The nanobody covers a surface of a bacterial molybdopterin synthase sulfur carrier subunit where a β-strand runs beside the end of a helix. Everything said here about structure and binding comes from computational prediction, not measurement.

Target: MTVCVLIFAHLKSVLGADALTLSQPEGATVRDLLHQLQEVYPALTPWLESTRVAVNREYATLDTLLHHGDEVALIPPVSGG

Starting nanobody: DVQLQASGGGSVQAGGSLRLSCVASQNDSYISAMGWYRQVPGSQRERVALIPQVHPIYAGSVEGRFTISRDNAKNSIYLQMNNLKPEDSAVYYCRAFASGSYWGQGTQVTVSS

A model of the two together, with the target as the first chain:
């Protein structure tokens, strides 16, 4: 299966991209996706600890299951909150 | 599923060059990234070079000497290794990130001083 990872805020500058396409095994979770992101895009690693994840515009947990065609947003923290 | 066939290893003198090739069979899966890892006996496998959808990434010890390239039409990657050093001697493994993580069987690189 494939998912579309949407990149926001300063993460765009870190990667030089605003979207990525990633392949995952069937039954993969947000946790599995974040692990692959760190493997494939190590420049993200310092920011992922504080980054929230949304799947199809809903905030997700690390155990949220992913499905083919899901849109996974990487939402870094809002400064000054 | 992805099967990986690596080739191009061998023995060279220090300062020499080698070119590794890795071909992915079964091109019906989207491959997110491909790369090269290496392992010296008694050590863990380390990332040497990776080519994702954006800029290639290199281990600091090989930057400026190694170049990874990708041919999407052939589902292949290459590693051009220039100015080889004895510490580059290792088994080199091709890896692909697709519906799973897939590894080739490795190819030996030996650099003699």
């Amino acid at each position: 299966m494939t998912v579309c990872v949407l990149i926001f805020a300063h993460l765009k500058s870190v990667l030089g991209a605003d979207a990525l396409t990633l392949s995952q095994p069937e039954g993969a979770t947000v946790r599995d996706l974040l692990h692959q992101l760190q493997e494939v895009y190590p420049a993200l690693t310092p920011w992922l600890e504080s980054t929230r994840v949304a799947v199809n515009r809903e905030y997700a947990t690390l155990d949220t299951l992913l499905h083919h065609g899901d849109e996974v947003a990487l939402i870094p923290p809002v400064s000054g909150g | 599923d992805v099967q990986l066939q690596a080739s191009g290893g061998g023995s060279v003198q220090a300062g020499g060059s080698l070119r590794l090739s890795c071909v992915a069979s079964q091109n019906d899966s989207y491959i997110s990234a491909m790369g090269w890892y290496r392992q010296v006996p008694g050590s863990q496998r380390e990332r040497v070079a990776l080519i994702p959808q954006v800029h290639p990434i290199y281990a600091g010890s090989v930057e400026g000497r190694f170049t990874i390239s990708r041919d999407n039409a052939k589902n292949s990657i290459y590693l051009q290794m220039n100015n080889l050093k004895p510490e580059d001697s290792a088994v080199y493994y091709c890896r692909a990130f697709a519906s799973g993580s897939y590894w080739g069987q490795g190819t030996q690189v030996t650099v003699s001083s």

Both chains are numbered sequentially, without an antibody numbering scheme. The target's strand spans L20 to Q24, and its helix and adjoining turn present Q36, E39, V40, Y41 and P42. All substitutions are in the binder, and each variant is built on and compared with the incumbent, the best design so far.

## Variant 1: Q53M and S99W

Q53 in CDR2 hydrogen-bonds to target Y41 and the T21 backbone, while S99 in CDR3 grazes target S23, Q24 and P25. Together, Q53M and S99W seem to diminish predicted affinity sharply. No reliable pose emerges. Methionine cannot replace glutamine's side-chain hydrogen bonds, but tryptophan's bulk could also be responsible.

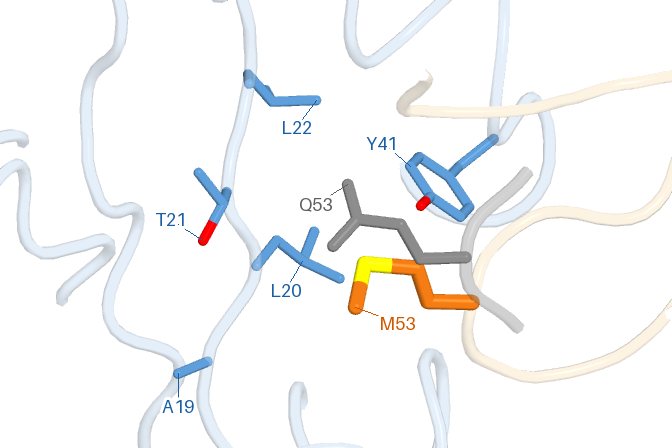
Q53M near target T21 and Y41, with the old side chain gray, the new one orange and target residues blue, as in all close-ups. Dashes in these pictures mark polar contacts in a single prediction; only those that persist from model to model count as bonds in the text.

## Variant 2: Q53S

Q53S alone shortens the residue that bridges target T21 and Y41. It leaves the nanobody a weaker binder in the prediction, with an uncertain pose. Serine is polar but probably too short to span the two sites.

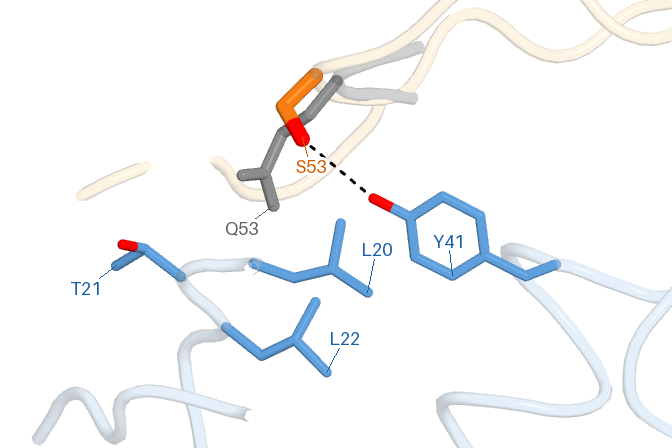
Q53S near target L20, T21, L22 and Y41.

## Variant 3: L50R

L50 in CDR2 rests against target V40. The L50R variant is predicted to be far less able to bind the target. The model finds no dependable placement, plausibly because a long, charged side chain suits this nonpolar contact poorly.

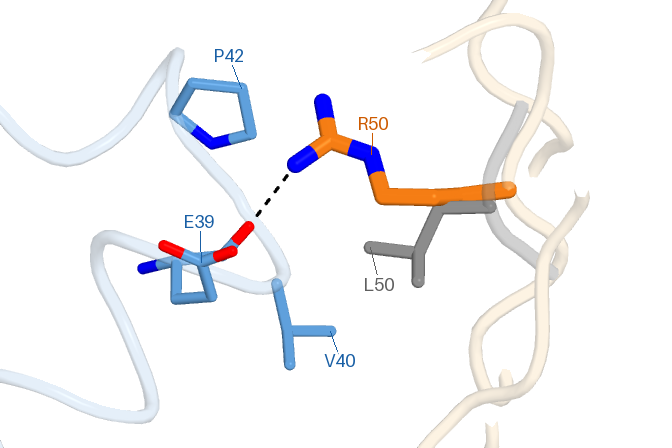
L50R beside target E39, V40 and P42.

## Variant 4: Y30T and F97V

Y30 in CDR1 lies against target T2 and T21, with a backbone hydrogen bond to S23, and F97 in CDR3 covers target E39 and V40. Against the incumbent, the computed binding of the Y30T/F97V variant is judged worse. Its pose is unresolved. Losing two aromatic rings probably reduces packing, though their contributions cannot be separated.

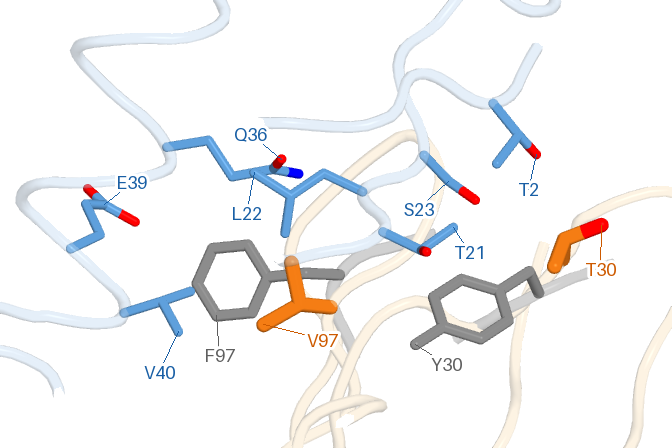
Y30T and F97V with target T2, T21, E39 and V40.

## Variant 5: S32Q and P52V

S32 in CDR1 touches target L22 and hydrogen-bonds to the S23 backbone, while P52 in CDR2 meets target Y41. After S32Q and P52V, the binder is expected to hold the target far more loosely than the incumbent does. No convincing complex forms. Glutamine may be too long for the strand contact, or removing proline may alter CDR2's shape.

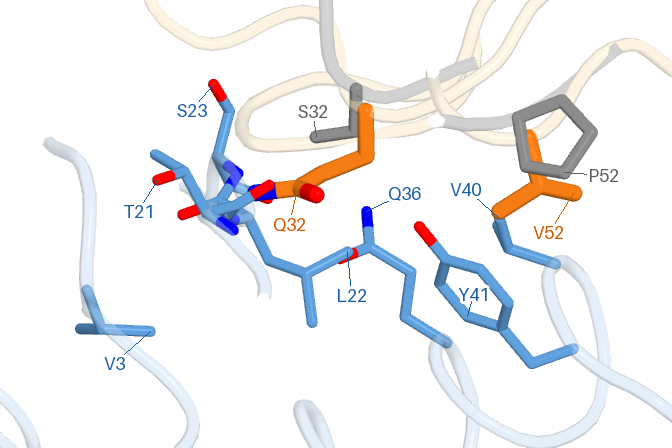
S32Q and P52V, overlaid on the earlier design's pose, near target L22, S23 and Y41.

## Variant 6: S32N and S99A

S32 sits against target L22 and S23, and S99 only skims target S23 to P25. Following S32N and S99A, predicted binding is enhanced, and this variant becomes the incumbent.

N32 keeps the hydrogen bond to the target S23 backbone and adds one to target Q36, linking strand and helix. The binder's A98 backbone also bonds to Q36, while framework R47 trades its bond to the target E39 backbone for contact with P42. A99 remains peripheral, so asparagine's reach is the likelier explanation, although neither substitution is isolated.

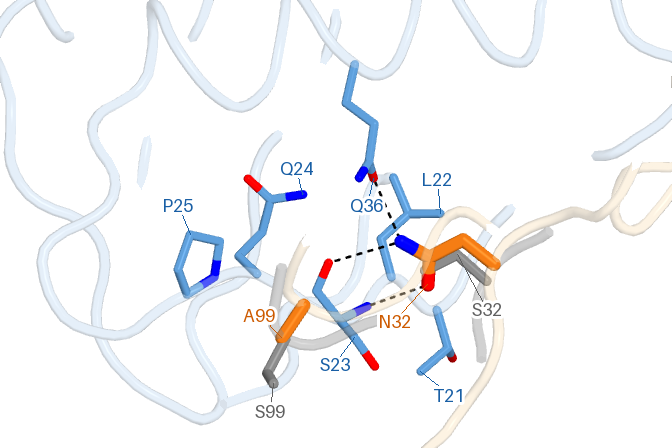
S32N and S99A with target L22, S23, Q24, P25 and Q36.

## Variant 7: Y30W and N32P

Y30 contacts target T21 and S23, and N32 connects target S23 with Q36. Y30W and N32P together seem to reduce modelled affinity greatly, leaving no trustworthy pose. Proline lacks asparagine's side-chain amide and constrains the backbone, while tryptophan may crowd the strand.

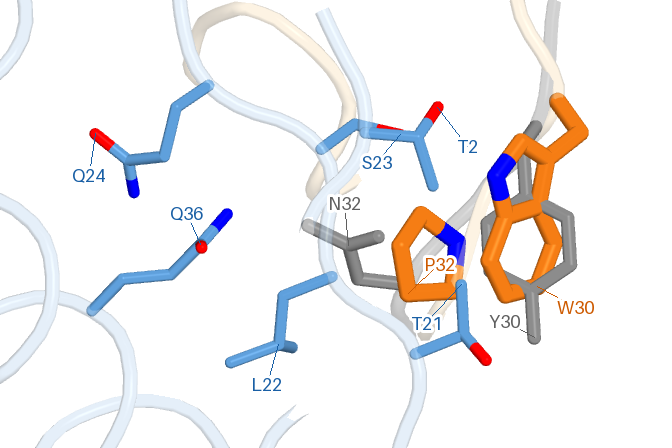
N32P and Y30W near target T21, S23 and Q36.

## Variant 8: N32I

N32I alone replaces the amide lying between target S23 and Q36. It leaves the nanobody a much weaker binder by prediction, without a settled pose. Isoleucine is similar in size but branched and nonpolar, suggesting that shape and hydrogen bonding matter here.

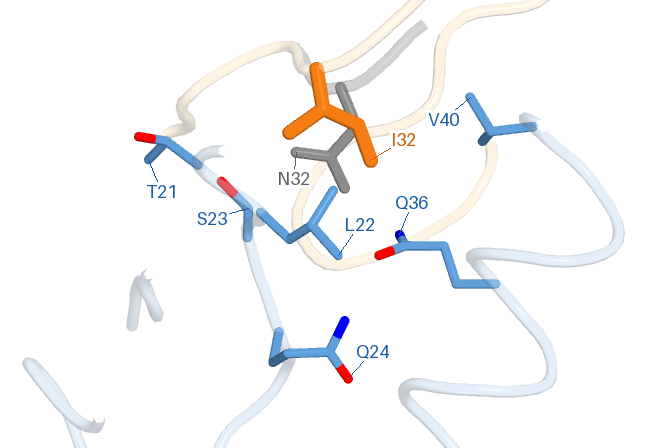
N32I near target L22, S23 and Q36.

## Variant 9: N32S and V54D

N32S restores the starting residue beside target S23 and Q36, and V54D replaces a CDR2 valine that leans on target Y41. This variant is predicted to be much less able to bind. S32 keeps the S23 bond but misses Q36, D54 finds no stable partner, and Q53 loses its bonds to target T21 and Y41. Both loops appear to lose support.

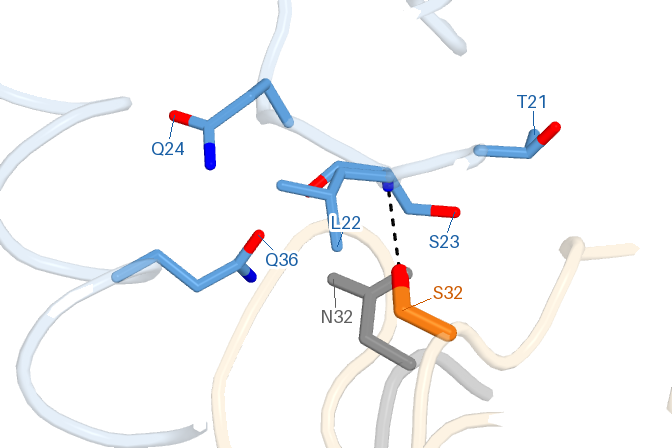
N32S near target L22, S23 and Q36.

## Variant 10: V54T and F97A

V54 touches target Y41, and F97 now spans target Q36, E39 and V40. The V54T/F97A variant's computed binding is judged worse than the incumbent's. T54 still meets Y41, whereas A97 only brushes V40. The missing ring over the helix is therefore the more probable cause.

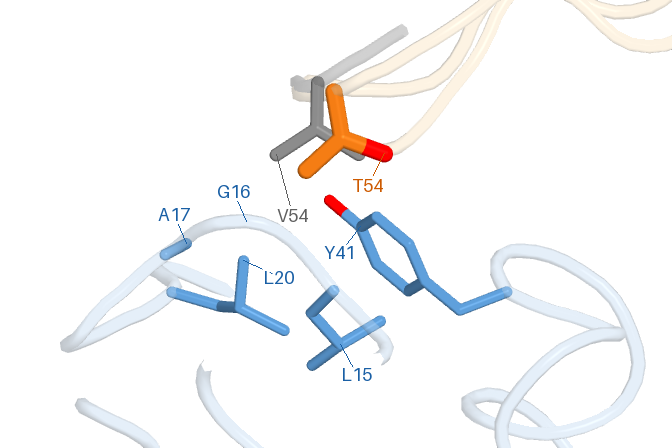
V54T near target L15, L20 and Y41.

## Variant 11: A33M and F97W

A33 in CDR1 and F97 both contact target V40. After A33M and F97W, the binder is modelled as holding on far more loosely than the incumbent. Its position on the target is unclear. Enlarging two side chains around the same valine may overfill the space.

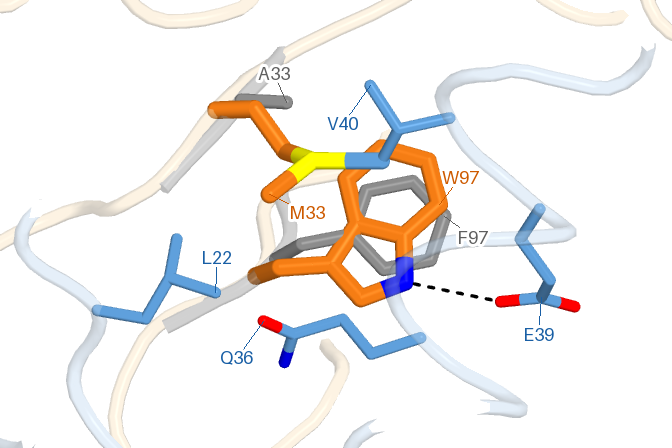
F97W and A33M around target Q36, E39 and V40.

## Variant 12: N32S and A33V

N32 bonds to target S23 and Q36, and its neighbor A33 abuts target V40. Following N32S and A33V, predicted binding is strongly reduced. V33 still touches V40, but S32 makes neither hydrogen bond, and Q53 loses its backbone bond to target Y41. The larger valine may displace CDR1, compounding the loss of asparagine.

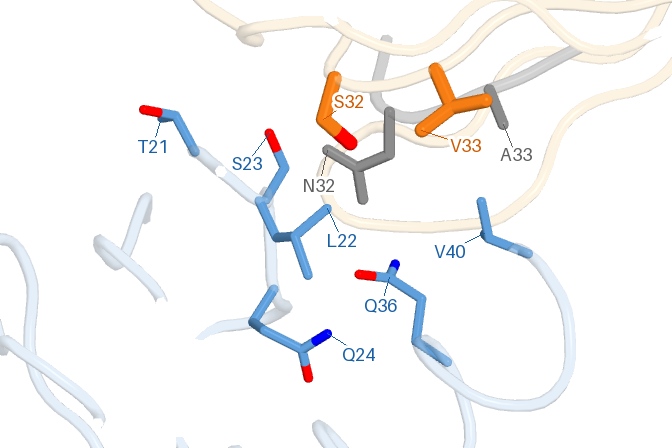
N32S and A33V with target S23, Q36 and V40.

## Variant 13: N32G and Q53L

N32 and Q53 hydrogen-bond to the target strand at S23 and T21, respectively. N32G with Q53L seems to cause a large fall in predicted affinity, and no credible pose remains. Neither new residue offers side-chain hydrogen bonds, consistent with the losses seen when each position changes alone.

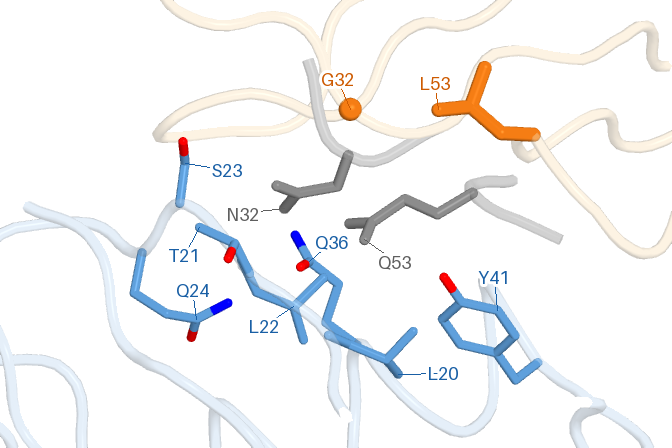
Q53L and N32G, overlaid on the earlier design's pose, near target T21, S23, Q36 and Y41.

## Variant 14: P52V and A99Q

P52 lies against target Y41, and A99 is at the fringe of target S23 to P25. P52V and A99Q leave a much weaker predicted binder. V52 retains Y41 and Q99 gains contact with target Q24, but the bonds from Y30 and Q53 to the target strand disappear. The added packing apparently cannot compensate for them.

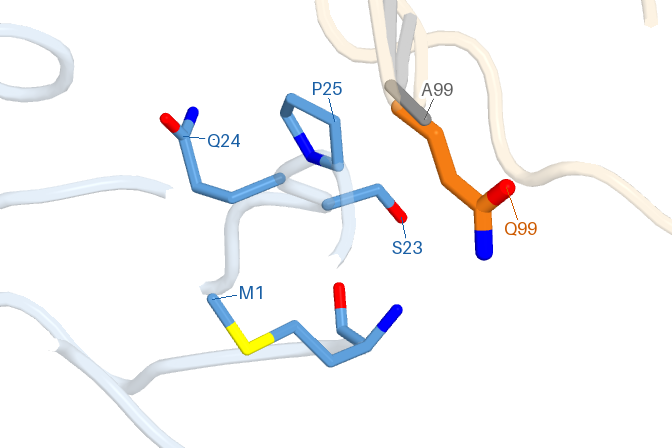
A99Q near target M1, S23, Q24 and P25.

## Variant 15: L50A

L50A trims the leucine resting on target V40. This variant is expected to be less able to bind the target. A50 makes no lasting contact, and I57 in CDR2 shifts from target P42 to Y41. Together with L50R, this suggests that the position needs nonpolar bulk that reaches V40.

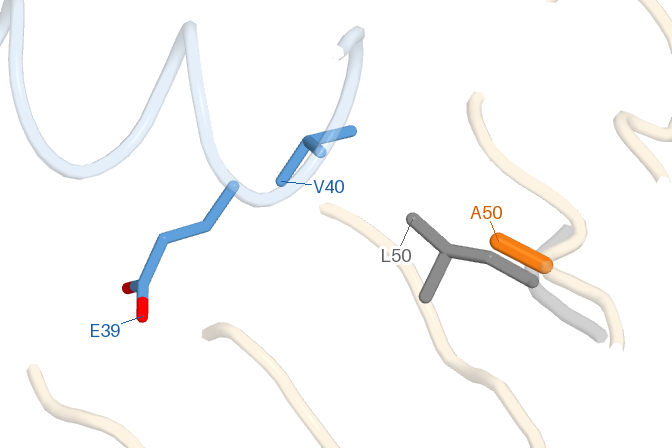
L50A beside target E39 and V40.

## Variant 16: Y30I and A99D

Y30 packs against target T21 and bonds through its backbone to S23, while A99 scarcely meets target S23 to P25. The Y30I/A99D variant's computed binding is judged better, making it the incumbent. I30 preserves both interactions, so an aromatic ring appears unnecessary there, and D99 stays marginal. The contacts do not explain the gain or assign it to either substitution.

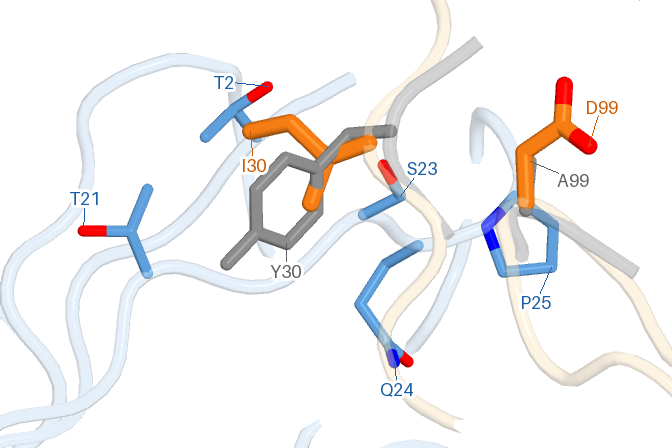
Y30I and A99D along target T21, S23, Q24 and P25.

## Variant 17: P52R

P52 contacts only Y41 on the target. After P52R, the binder is predicted to hold on more tightly than the incumbent, and the substitution is carried forward. R52 packs against target V40 and Y41 and hydrogen-bonds to the V40 backbone, while R47 gains a salt bridge with target E39. Arginine probably suits this site because its long stem supplies packing and its tip can reach an exposed carbonyl at the helix end.

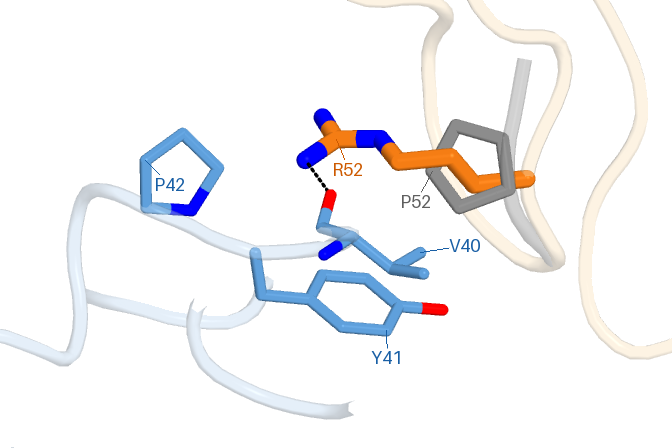
P52R with target V40, Y41 and P42.

## Variant 18: R52Y

R52 engages target V40 and Y41. Following R52Y, predicted binding is greatly reduced. Y52 lies instead against target L20 and L22. Binder Y37 and R47 lose a hydrogen bond and a salt bridge, respectively, to target E39, and Q53 loses its bond to target T21. The rigid ring appears unable to copy arginine's reach and may shift the surrounding interface.

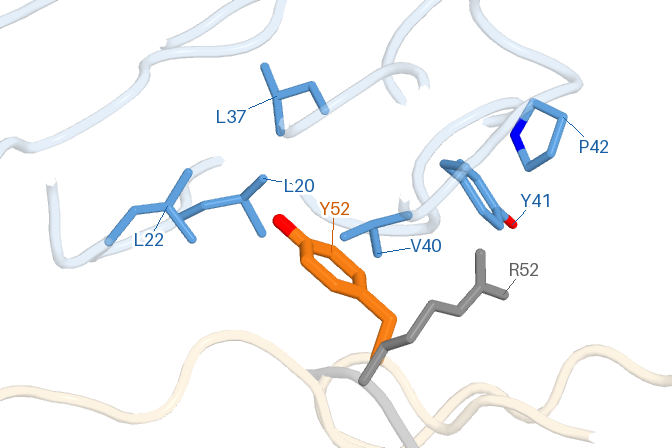
R52Y among target L20, L22, V40 and Y41.

## What the target wants from a binder

The best design is variant 17, which differs from the start by Y30I, S32N, P52R and S99D. Its predicted binding is far better than the starting nanobody's, and its interface is modelled with confidence.

Final nanobody: DVQLQASGGGSVQAGGSLRLSCVASQNDSIINAMGWYRQVPGSQRERVALIRQVHPIYAGSVEGRFTISRDNAKNSIYLQMNNLKPEDSAVYYCRAFADGSYWGQGTQVTVSS

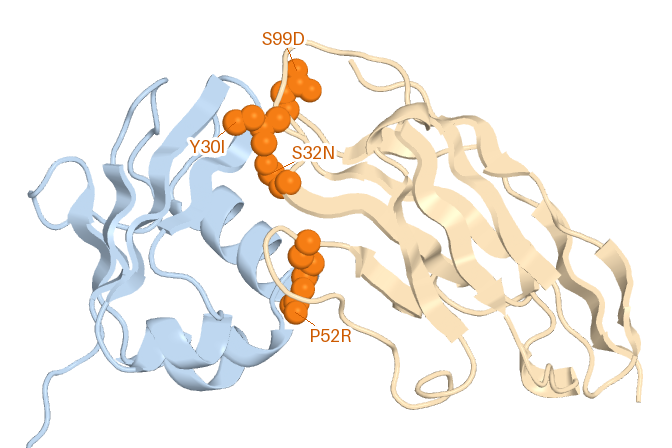
The final complex, with the target pale blue, the binder pale orange and side chains that differ from the start as orange spheres.

Along the target strand, the predictions favor amide side chains that hydrogen-bond to the backbone: binder Q53 at T21, and binder N32 at S23, from where it also reaches target Q36. Isoleucine at binder position 30 suffices to cover target T21.

Around target V40, they favor closely fitted nonpolar residues, with a small A33, a larger L50 and an aromatic F97. Binder V54 and I57 extend this packing to target Y41 and P42. Arginine is favored at binder position 52, where it reaches the target V40 backbone, and framework Y37 and R47 supply polar partners for target E39. Binder position 99 remains peripheral.

The predictions argue against serine at 53, isoleucine at 32, tyrosine at 52, and either arginine or alanine at 50. Paired substitutions give less certain warnings against enlarging 33, resizing 97 or placing aspartate at 54. Overall, they favor additions that preserve the hydrogen bonds to the target strand and the packing on its helix.